The target is the HTH-type transcriptional repressor KstR2 from Pelotomaculum.

Target sequence: MPLDTEKNMNQSTLSLNKRDEIIRVAAKLFRSLGYIETSMKDIADRVNILKGSLYYHFSSKEELLNEVVNEGIDRLLVLAQQVYKQYEQSPRERLKHLVEIHILHLTRNNENLVIATNQIDKLSLEHRENYIYKRNLYEKLLRETLEEGIRVDEFSPVDIKLTVFAILGTCNWIIQWYKYDGPYSAEHIADYFSNLICDRMLANKR

Starting nanobody, numbered sequentially along the chain: QVQLQESGGGLVQPGGSLRLSCAASGTISRTSLLGWYRQAPGKERELVASIFGEFLIDYAESVEGRFTISRDNVKNTLYLQMNSLKPEDTAMYYCRDFSRFSWGQGTQVTVSS

All structures and binding effects described here are model predictions, and experiments might show something different.

## Variant 1: Ser50Asn + Glu54Thr

Ser50Asn + Glu54Thr, both in the nanobody's CDR2, was computed to be strongly unfavorable. In the starting design, which served as the first template, Ser50 lay against the target's Tyr133 and hydrogen-bonded to it. Glu54 formed a salt bridge with target Lys85 and a backbone hydrogen bond with target Gln81.

The variant could not be placed reliably on the target, so its contacts were unknown. Asparagine may have crowded the tyrosine, and neutral threonine could not have kept the salt bridge, but the two effects were not separable.

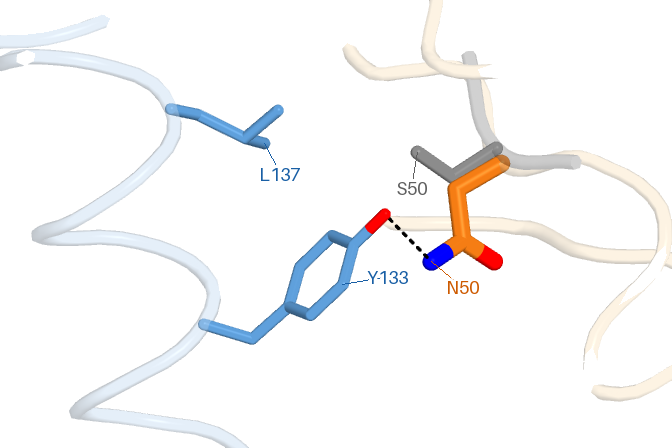
Ser50Asn near target Tyr133 and Leu137, with the old side chain in gray, the new one in orange and target residues in blue. Each close-up shows one of several predicted models, with close polar atoms joined by dashes; the description keeps to bonds found in a majority of the models.

## Variant 2: Asp58Asn + Phe98Met

The modelled interface improved with Asp58Asn + Phe98Met. In CDR2, Asp58 had hydrogen-bonded to target Tyr133 and rested against target Leu137. Asn58 kept that bond and added one to target Lys140. In CDR3, Phe98 had covered target Asn130 and Tyr133, whereas Met98 retained only Tyr133. The binder's Leu56 also gained contact with target Gln81, and its Phe101 with target Glu126.

A neutral amide may have been easier to bury near a leucine than a carboxylate, although neither mutation was tested alone. Both were carried into the new template.

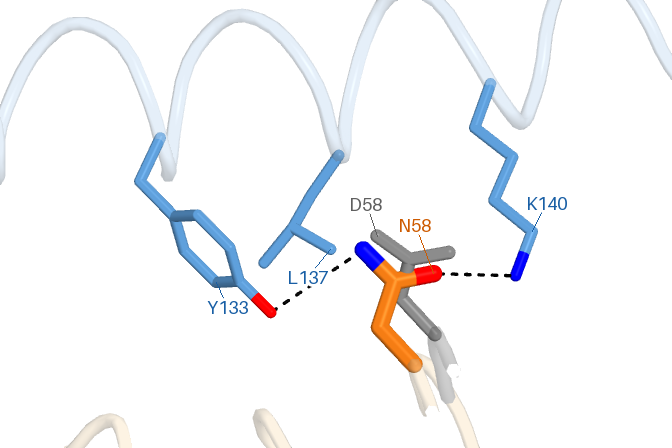
Asp58Asn shown with target Tyr133, Leu137 and Lys140.

## Variant 3: Ser50Arg + Phe101Tyr

Ser50Arg + Phe101Tyr was predicted to impair binding severely. The template had a compact serine against target Tyr133, while Phe101 in CDR3 lay across target Glu126, His127 and Asn130. No dependable binding arrangement emerged for the variant.

Tyrosine added only a hydroxyl, whereas arginine put a long, charged chain in place of a very small one. Crowding at binder position 50 was therefore a plausible cause, though the tyrosine could not be cleared. The template was kept.

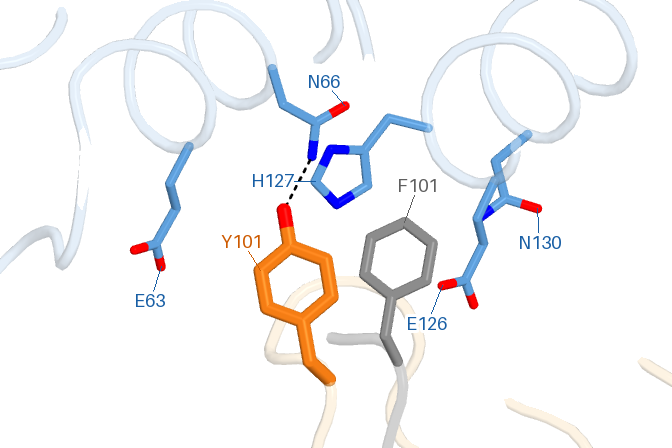
Phe101Tyr with nearby target residues, including Glu126, His127 and Asn130.

## Variant 4: Leu33Val

Leu33Val, in CDR1, left predicted binding essentially unchanged. Valine reached target Tyr133 and Lys134 just as leucine had, suggesting that a shorter hydrophobic group could still cover the ring and the lysine's aliphatic stem.

Small shifts occurred around it. Binder Thr31 moved from target Val78 to Asp74, binder Phe52 lost Asp74, and binder Phe55 gained target Lys85. The hydrogen bond from binder Asn58 to target Lys140 also disappeared. With no net benefit, Leu33 stayed.

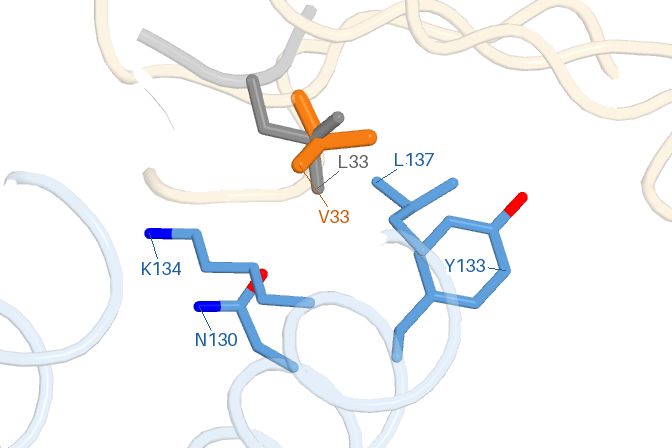
Leu33Val beside target Asn130, Tyr133, Lys134 and Leu137.

## Variant 5: Phe55Ser + Met98Phe

With Phe55Ser + Met98Phe, the modelled interface deteriorated. Phe55 in CDR2 had leaned on target Gln81 and Tyr84, but serine only grazed Gln81, and neighboring binder Glu54 lost its backbone hydrogen bond to that residue. The restored Phe98 contacted target Asn130 in place of Tyr133, and binder Leu33 picked up target Leu137.

A small polar side chain probably left the surface around target Tyr84 uncovered. However, the variant also undid part of the earlier favorable pair, so serine could not take all the blame. Neither mutation was retained.

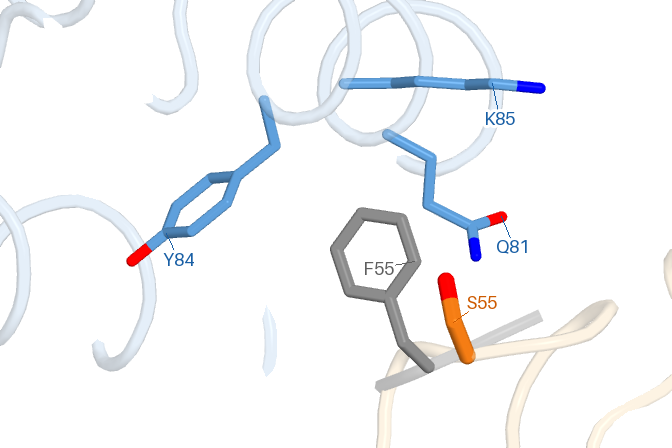
Phe55Ser facing target Gln81, Tyr84 and Lys85.

## Variant 6: Leu33Asn + Phe52Trp + Phe101Val

The combination Leu33Asn + Phe52Trp + Phe101Val was computed to be highly unfavorable. It altered hydrophobic contacts in every CDR: Leu33 against target Tyr133 and Lys134, Phe52 against target Asp74, Leu77 and Val78, and Phe101 against the patch around target His127.

The model found no trustworthy placement for this binder. Added polarity at position 33, extra bulk at 52 and shorter reach at 101 could each have contributed, and the template remained as it was.

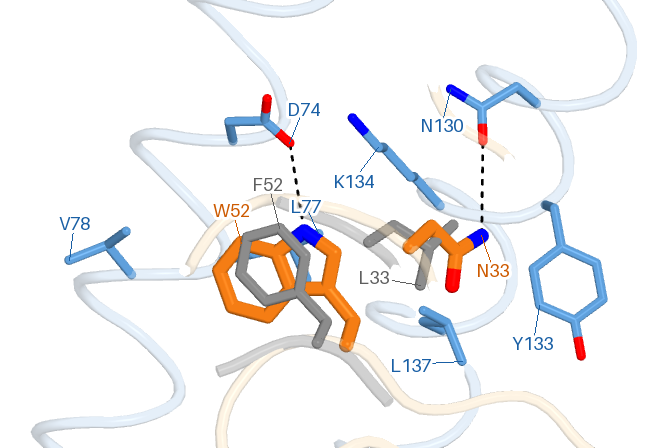
Phe52Trp and Leu33Asn among target residues including Asp74, Leu77, Val78, Tyr133 and Lys134.

## Variant 7: Phe55Val

Phe55Val was predicted to improve binding. Valine preserved the phenylalanine's contacts with target Gln81 and Tyr84 and extended them to Lys85. Elsewhere, binder Asn58 exchanged its hydrogen bond to target Lys140 for simple packing.

As a single mutation, this showed that the model did not require an aromatic ring here. Taken with the serine variant, it suggested that the site suited a compact nonpolar group large enough to meet the helix surface. Val55 entered the template.

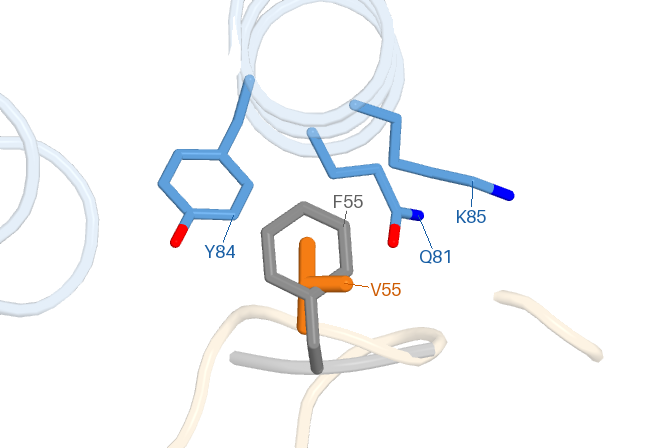
Phe55Val alongside target Gln81, Tyr84 and Lys85.

## Variant 8: Ser50Thr + Phe101Gln

Ser50Thr + Phe101Gln proved unfavorable in the computation. Thr50 reproduced both the hydrogen bond and the packing that serine had made with target Tyr133. Gln101 held on to target His127 but gave up Glu126 and Asn130, and binder Met98 slipped off Tyr133.

The visible losses were in CDR3, which hinted that a polar amide was a poor substitute for the phenyl ring. A cost from threonine's extra methyl group remained possible. Both mutations were dropped.

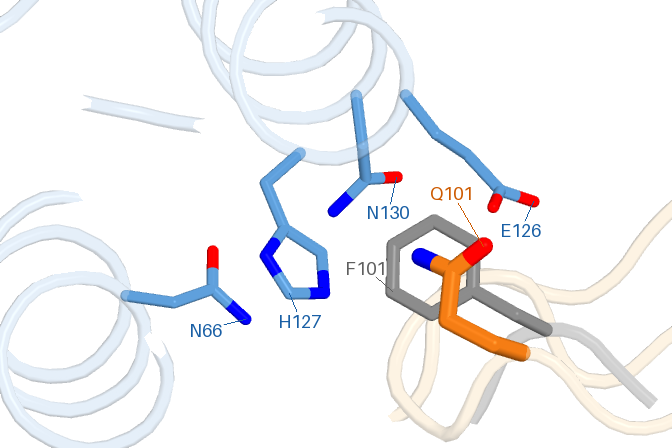
Phe101Gln with target Asn66, Glu126, His127 and Asn130.

## Variant 9: Phe52Tyr

The modelled interface was about as good with Phe52Tyr as without it. Phe52 in CDR2 had sat against target Asp74, Leu77 and Val78. Tyrosine stayed on Asp74 and Leu77, formed a hydrogen bond with Asp74 and reached target Lys134, but left Val78.

The new bond may have merely offset the lost hydrophobic contact and the cost of removing water from polar groups. An added hydrogen bond is not automatically a gain, and the template kept Phe52.

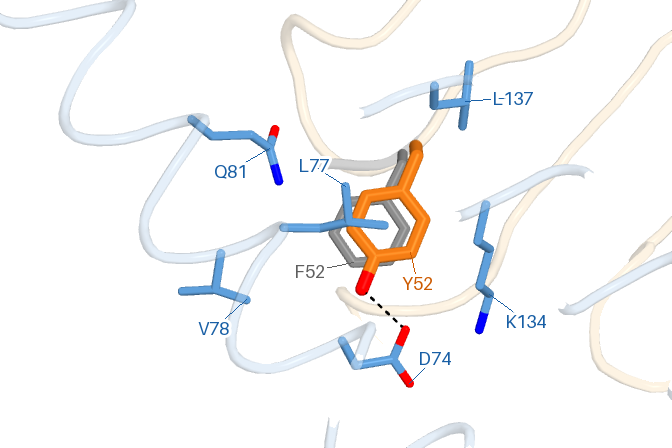
Phe52Tyr surrounded by target residues including Asp74, Leu77, Val78 and Lys134.

## Variant 10: Phe101Val

On its own, Phe101Val was predicted to impair binding. Where phenylalanine had spanned target Glu126, His127 and Asn130, valine made only glancing contact with Glu126.

Valine was apparently too short to bridge the distance, so hydrophobic character alone was insufficient. The penalty was smaller than in variant 6, suggesting that the other mutations there had added to the damage, although the templates differed at position 55. Phe101 was retained.

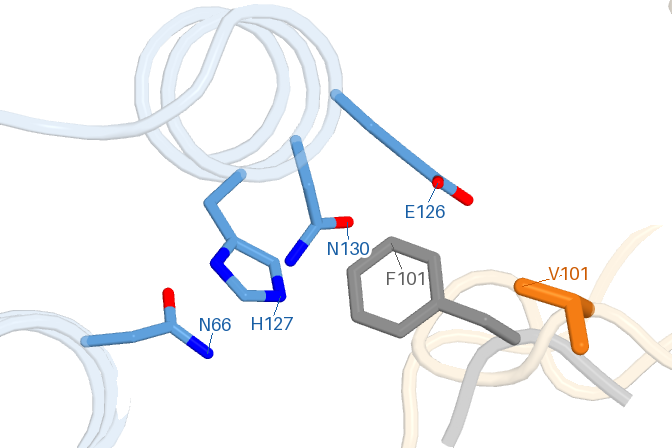
Phe101Val opposite target Asn66, Glu126, His127 and Asn130.

## Variant 11: Leu33Glu + Phe101His

Leu33Glu + Phe101His made the modelled interface deteriorate drastically. The mutations removed the leucine lying against target Tyr133 and Lys134 and put a smaller, more polar ring opposite target His127. The variant's position on the target was too uncertain for contacts to be assigned.

Glutamate might have paired with target Lys134, but burying a charge against an aromatic ring is costly. Both polar replacements of binder Leu33 had now accompanied large losses, while valine was tolerated. This suggested a need for hydrophobicity, though neither polar residue was tested alone. The template was unchanged.

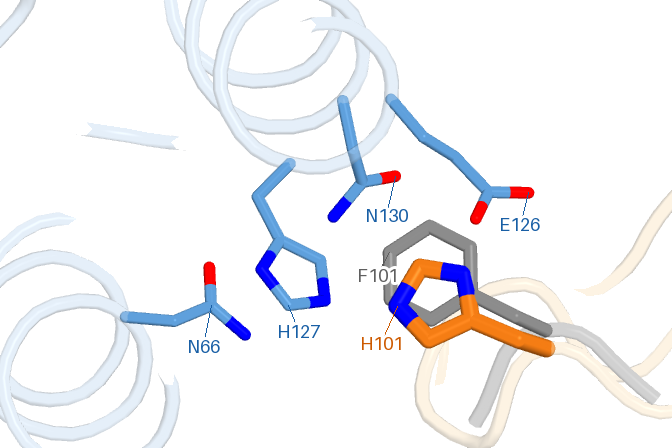
Phe101His, with the variant laid onto the earlier design's pose, near target Asn66, Glu126, His127 and Asn130.

## Variant 12: Ile57Thr + Ser99Asp

Ile57Thr + Ser99Asp was computed to be favorable. Position 57 in CDR2 bonded to target Lys140 through the backbone, and threonine preserved this. In CDR3, Ser99 had only brushed target Lys134, whereas Asp99 formed a salt bridge with it and a hydrogen bond with target Asn130. Binder Asn58 also regained contact with target Leu137.

Asp99 came close to the like charge of target Asp74, but any repulsion was apparently outweighed. The salt bridge was the most obvious explanation, although threonine's share was not isolated. Both mutations joined the template.

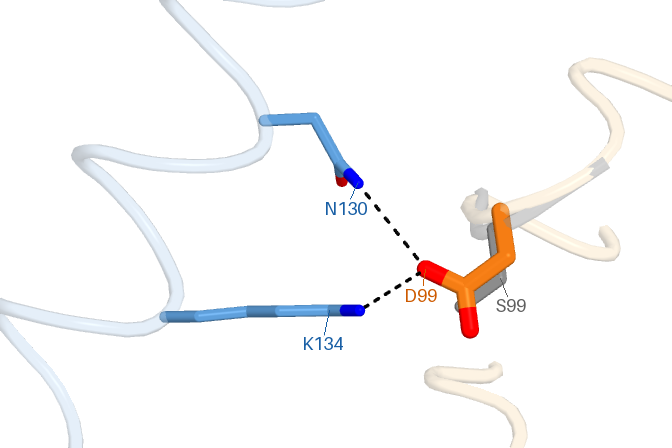
Ser99Asp next to target Asn130 and Lys134.

## Variant 13: Phe52Met + Thr57Ile + Asp99Pro

A large loss of binding was predicted for Phe52Met + Thr57Ile + Asp99Pro. Met52 kept target Leu77 but lost Asp74 and Val78. Ile57 no longer hydrogen-bonded to target Lys140, and Pro99 gave up the bonds to target Lys134 and Asn130, leaving only faint contacts. Binder Glu54 lost its backbone bond to target Gln81, and binder Phe101 left Asn130.

Gains by binder Leu33, Leu56 and Asn58 did not compensate. Isoleucine had supported the Lys140 bond in earlier designs, so its loss here may have reflected a wider shift caused by the missing ring or by proline's rigid backbone. None of the mutations was kept.

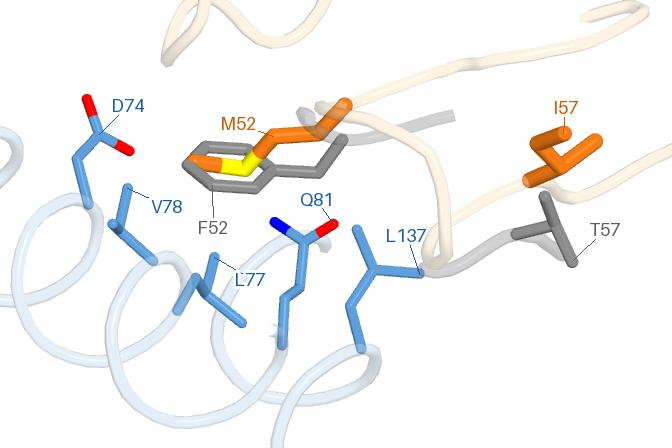
Phe52Met and Thr57Ile, shown with target Asp74, Leu77, Val78, Gln81 and Leu137.

## Variant 14: Ser50Gly + Glu54Asp

Ser50Gly + Glu54Asp was computed to be roughly neutral. Gly50 lacked serine's packing against target Tyr133 but hydrogen-bonded to it through the backbone. Asp54, though shorter than glutamate, kept the salt bridge to target Lys85 and the backbone bond to target Gln81.

Binder Asn58 switched to a backbone bond with Tyr133, settled against that residue and left target Leu137, while binder Met98 lost Tyr133. The serine hydroxyl thus seemed dispensable, with the surrounding contacts rearranging at little net cost. The template stayed the same.

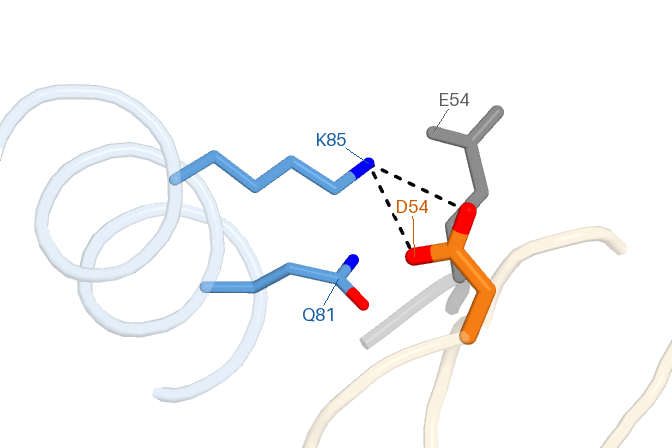
Glu54Asp with target Gln81 and Lys85.

## Variant 15: Ser50Gly + Glu54Asp + Phe101Leu

The modelled interface improved under Ser50Gly + Glu54Asp + Phe101Leu. Gly50 and Asp54 behaved as in the preceding variant, and binder Asn58 again bonded to target Tyr133 through the backbone. Leu101 kept target Glu126 and His127 but released Asn130. Binder Met98 left Tyr133 to lie against Asn130 and formed a backbone hydrogen bond with it.

Because the other two mutations had been neutral together, the gain could be attributed to leucine, at least in this background. It probably offered the reach that valine lacked while leaving Met98 more room than phenylalanine had. All three mutations were carried forward.

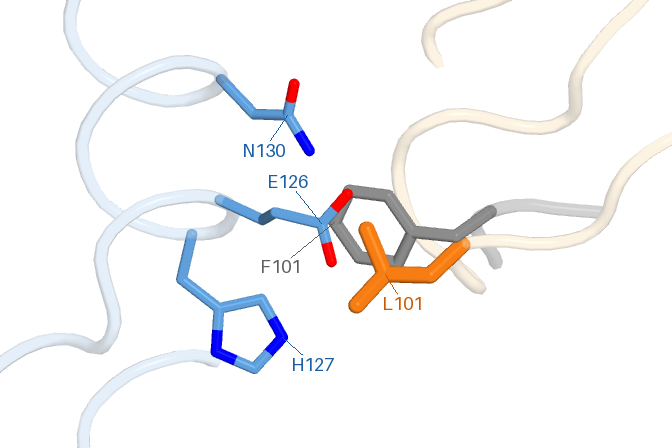
Phe101Leu beside target Glu126, His127 and Asn130.

## Variant 16: Phe52Leu + Arg96Thr

Phe52Leu + Arg96Thr was predicted to impair binding greatly. Like methionine before it, Leu52 held target Leu77 but lost Asp74 and Val78. In CDR3, Arg96 had formed a salt bridge with target Glu126, whereas threonine made no lasting contact. Binder Val55 also lost target Lys85, although binder Asn58 gained packing against target Tyr133.

A flat ring probably covered the surface around target Leu77 better than an aliphatic chain, but its removal could not be separated from the loss of the charge pair. The template was retained.

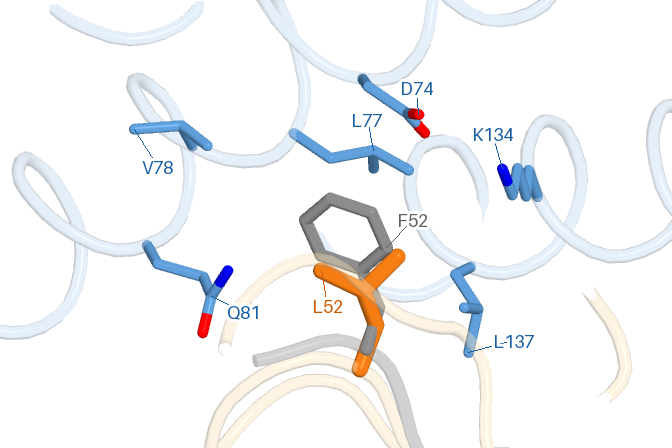
Phe52Leu among target residues including Asp74, Leu77, Val78 and Gln81.

## Variant 17: Asp54Asn + Leu56Phe

For Asp54Asn + Leu56Phe, the computed effect was unfavorable. Asn54 kept the backbone bond to target Gln81 but, being uncharged, lost the salt bridge to Lys85. Leu56 in CDR2 had touched target Leu77 and Gln81, and phenylalanine extended this to Ala80, Leu137 and Leu141. Binder Asn58 lost its contact with target Lys140.

Broader hydrophobic contact therefore did not guarantee a better result. The missing charge may have outweighed it, or the ring may have fitted too tightly. Neither mutation was adopted.

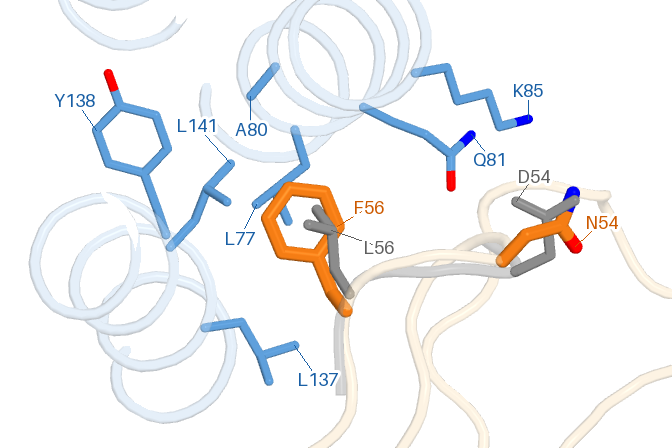
Leu56Phe and Asp54Asn with target residues including Leu77, Ala80, Gln81, Lys85, Leu137 and Leu141.

## The resulting design and the target's preferences

Variant 15 was the best design overall, with a confidently modelled interface and far better predicted binding than the starting nanobody. It carried Ser50Gly + Glu54Asp + Phe55Val + Ile57Thr + Asp58Asn + Phe98Met + Ser99Asp + Phe101Leu.

Final sequence: QVQLQESGGGLVQPGGSLRLSCAASGTISRTSLLGWYRQAPGKERELVAGIFGDVLTNYAESVEGRFTISRDNVKNTLYLQMNSLKPEDTAMYYCRDMDRLSWGQGTQVTVSS

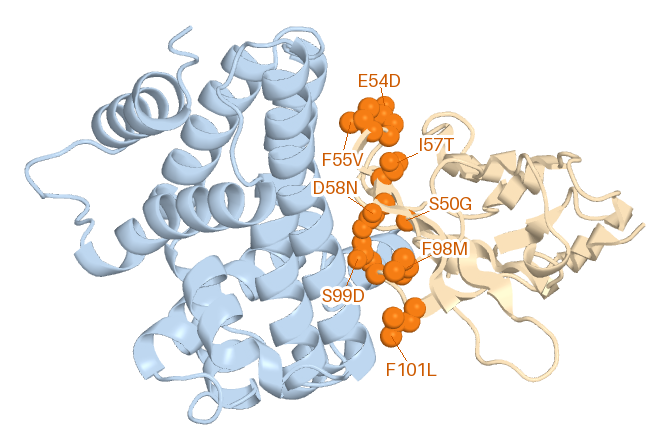
The whole final complex, with the target in pale blue, the binder in pale orange and the side chains that differ from the start as orange spheres.

Around target Tyr133, the predictions favored hydrophobic cover from binder Leu33 (or valine), alongside the untested framework residue Leu47, with a very small glycine or serine at position 50. Asn58 bonded to the same tyrosine, and the backbone at position 57 held target Lys140.

Along the target helix from Asp74 to Lys85, they favored phenylalanine or tyrosine at binder position 52 and a compact hydrophobic valine at 55. Near target Glu126, His127 and Asn130, they favored leucine at 101, accompanied by Met98. The best design also paired opposite charges: an acid at binder position 54 with target Lys85, Asp99 with target Lys134, and Arg96 with target Glu126.

The predictions argued against shortening binder position 101 to valine. Less certainly, because these mutations came in combinations, they disfavored larger residues at 50, polar residues at 33, 55 or 101, aliphatic chains or tryptophan at 52, and removal of any of the salt bridges.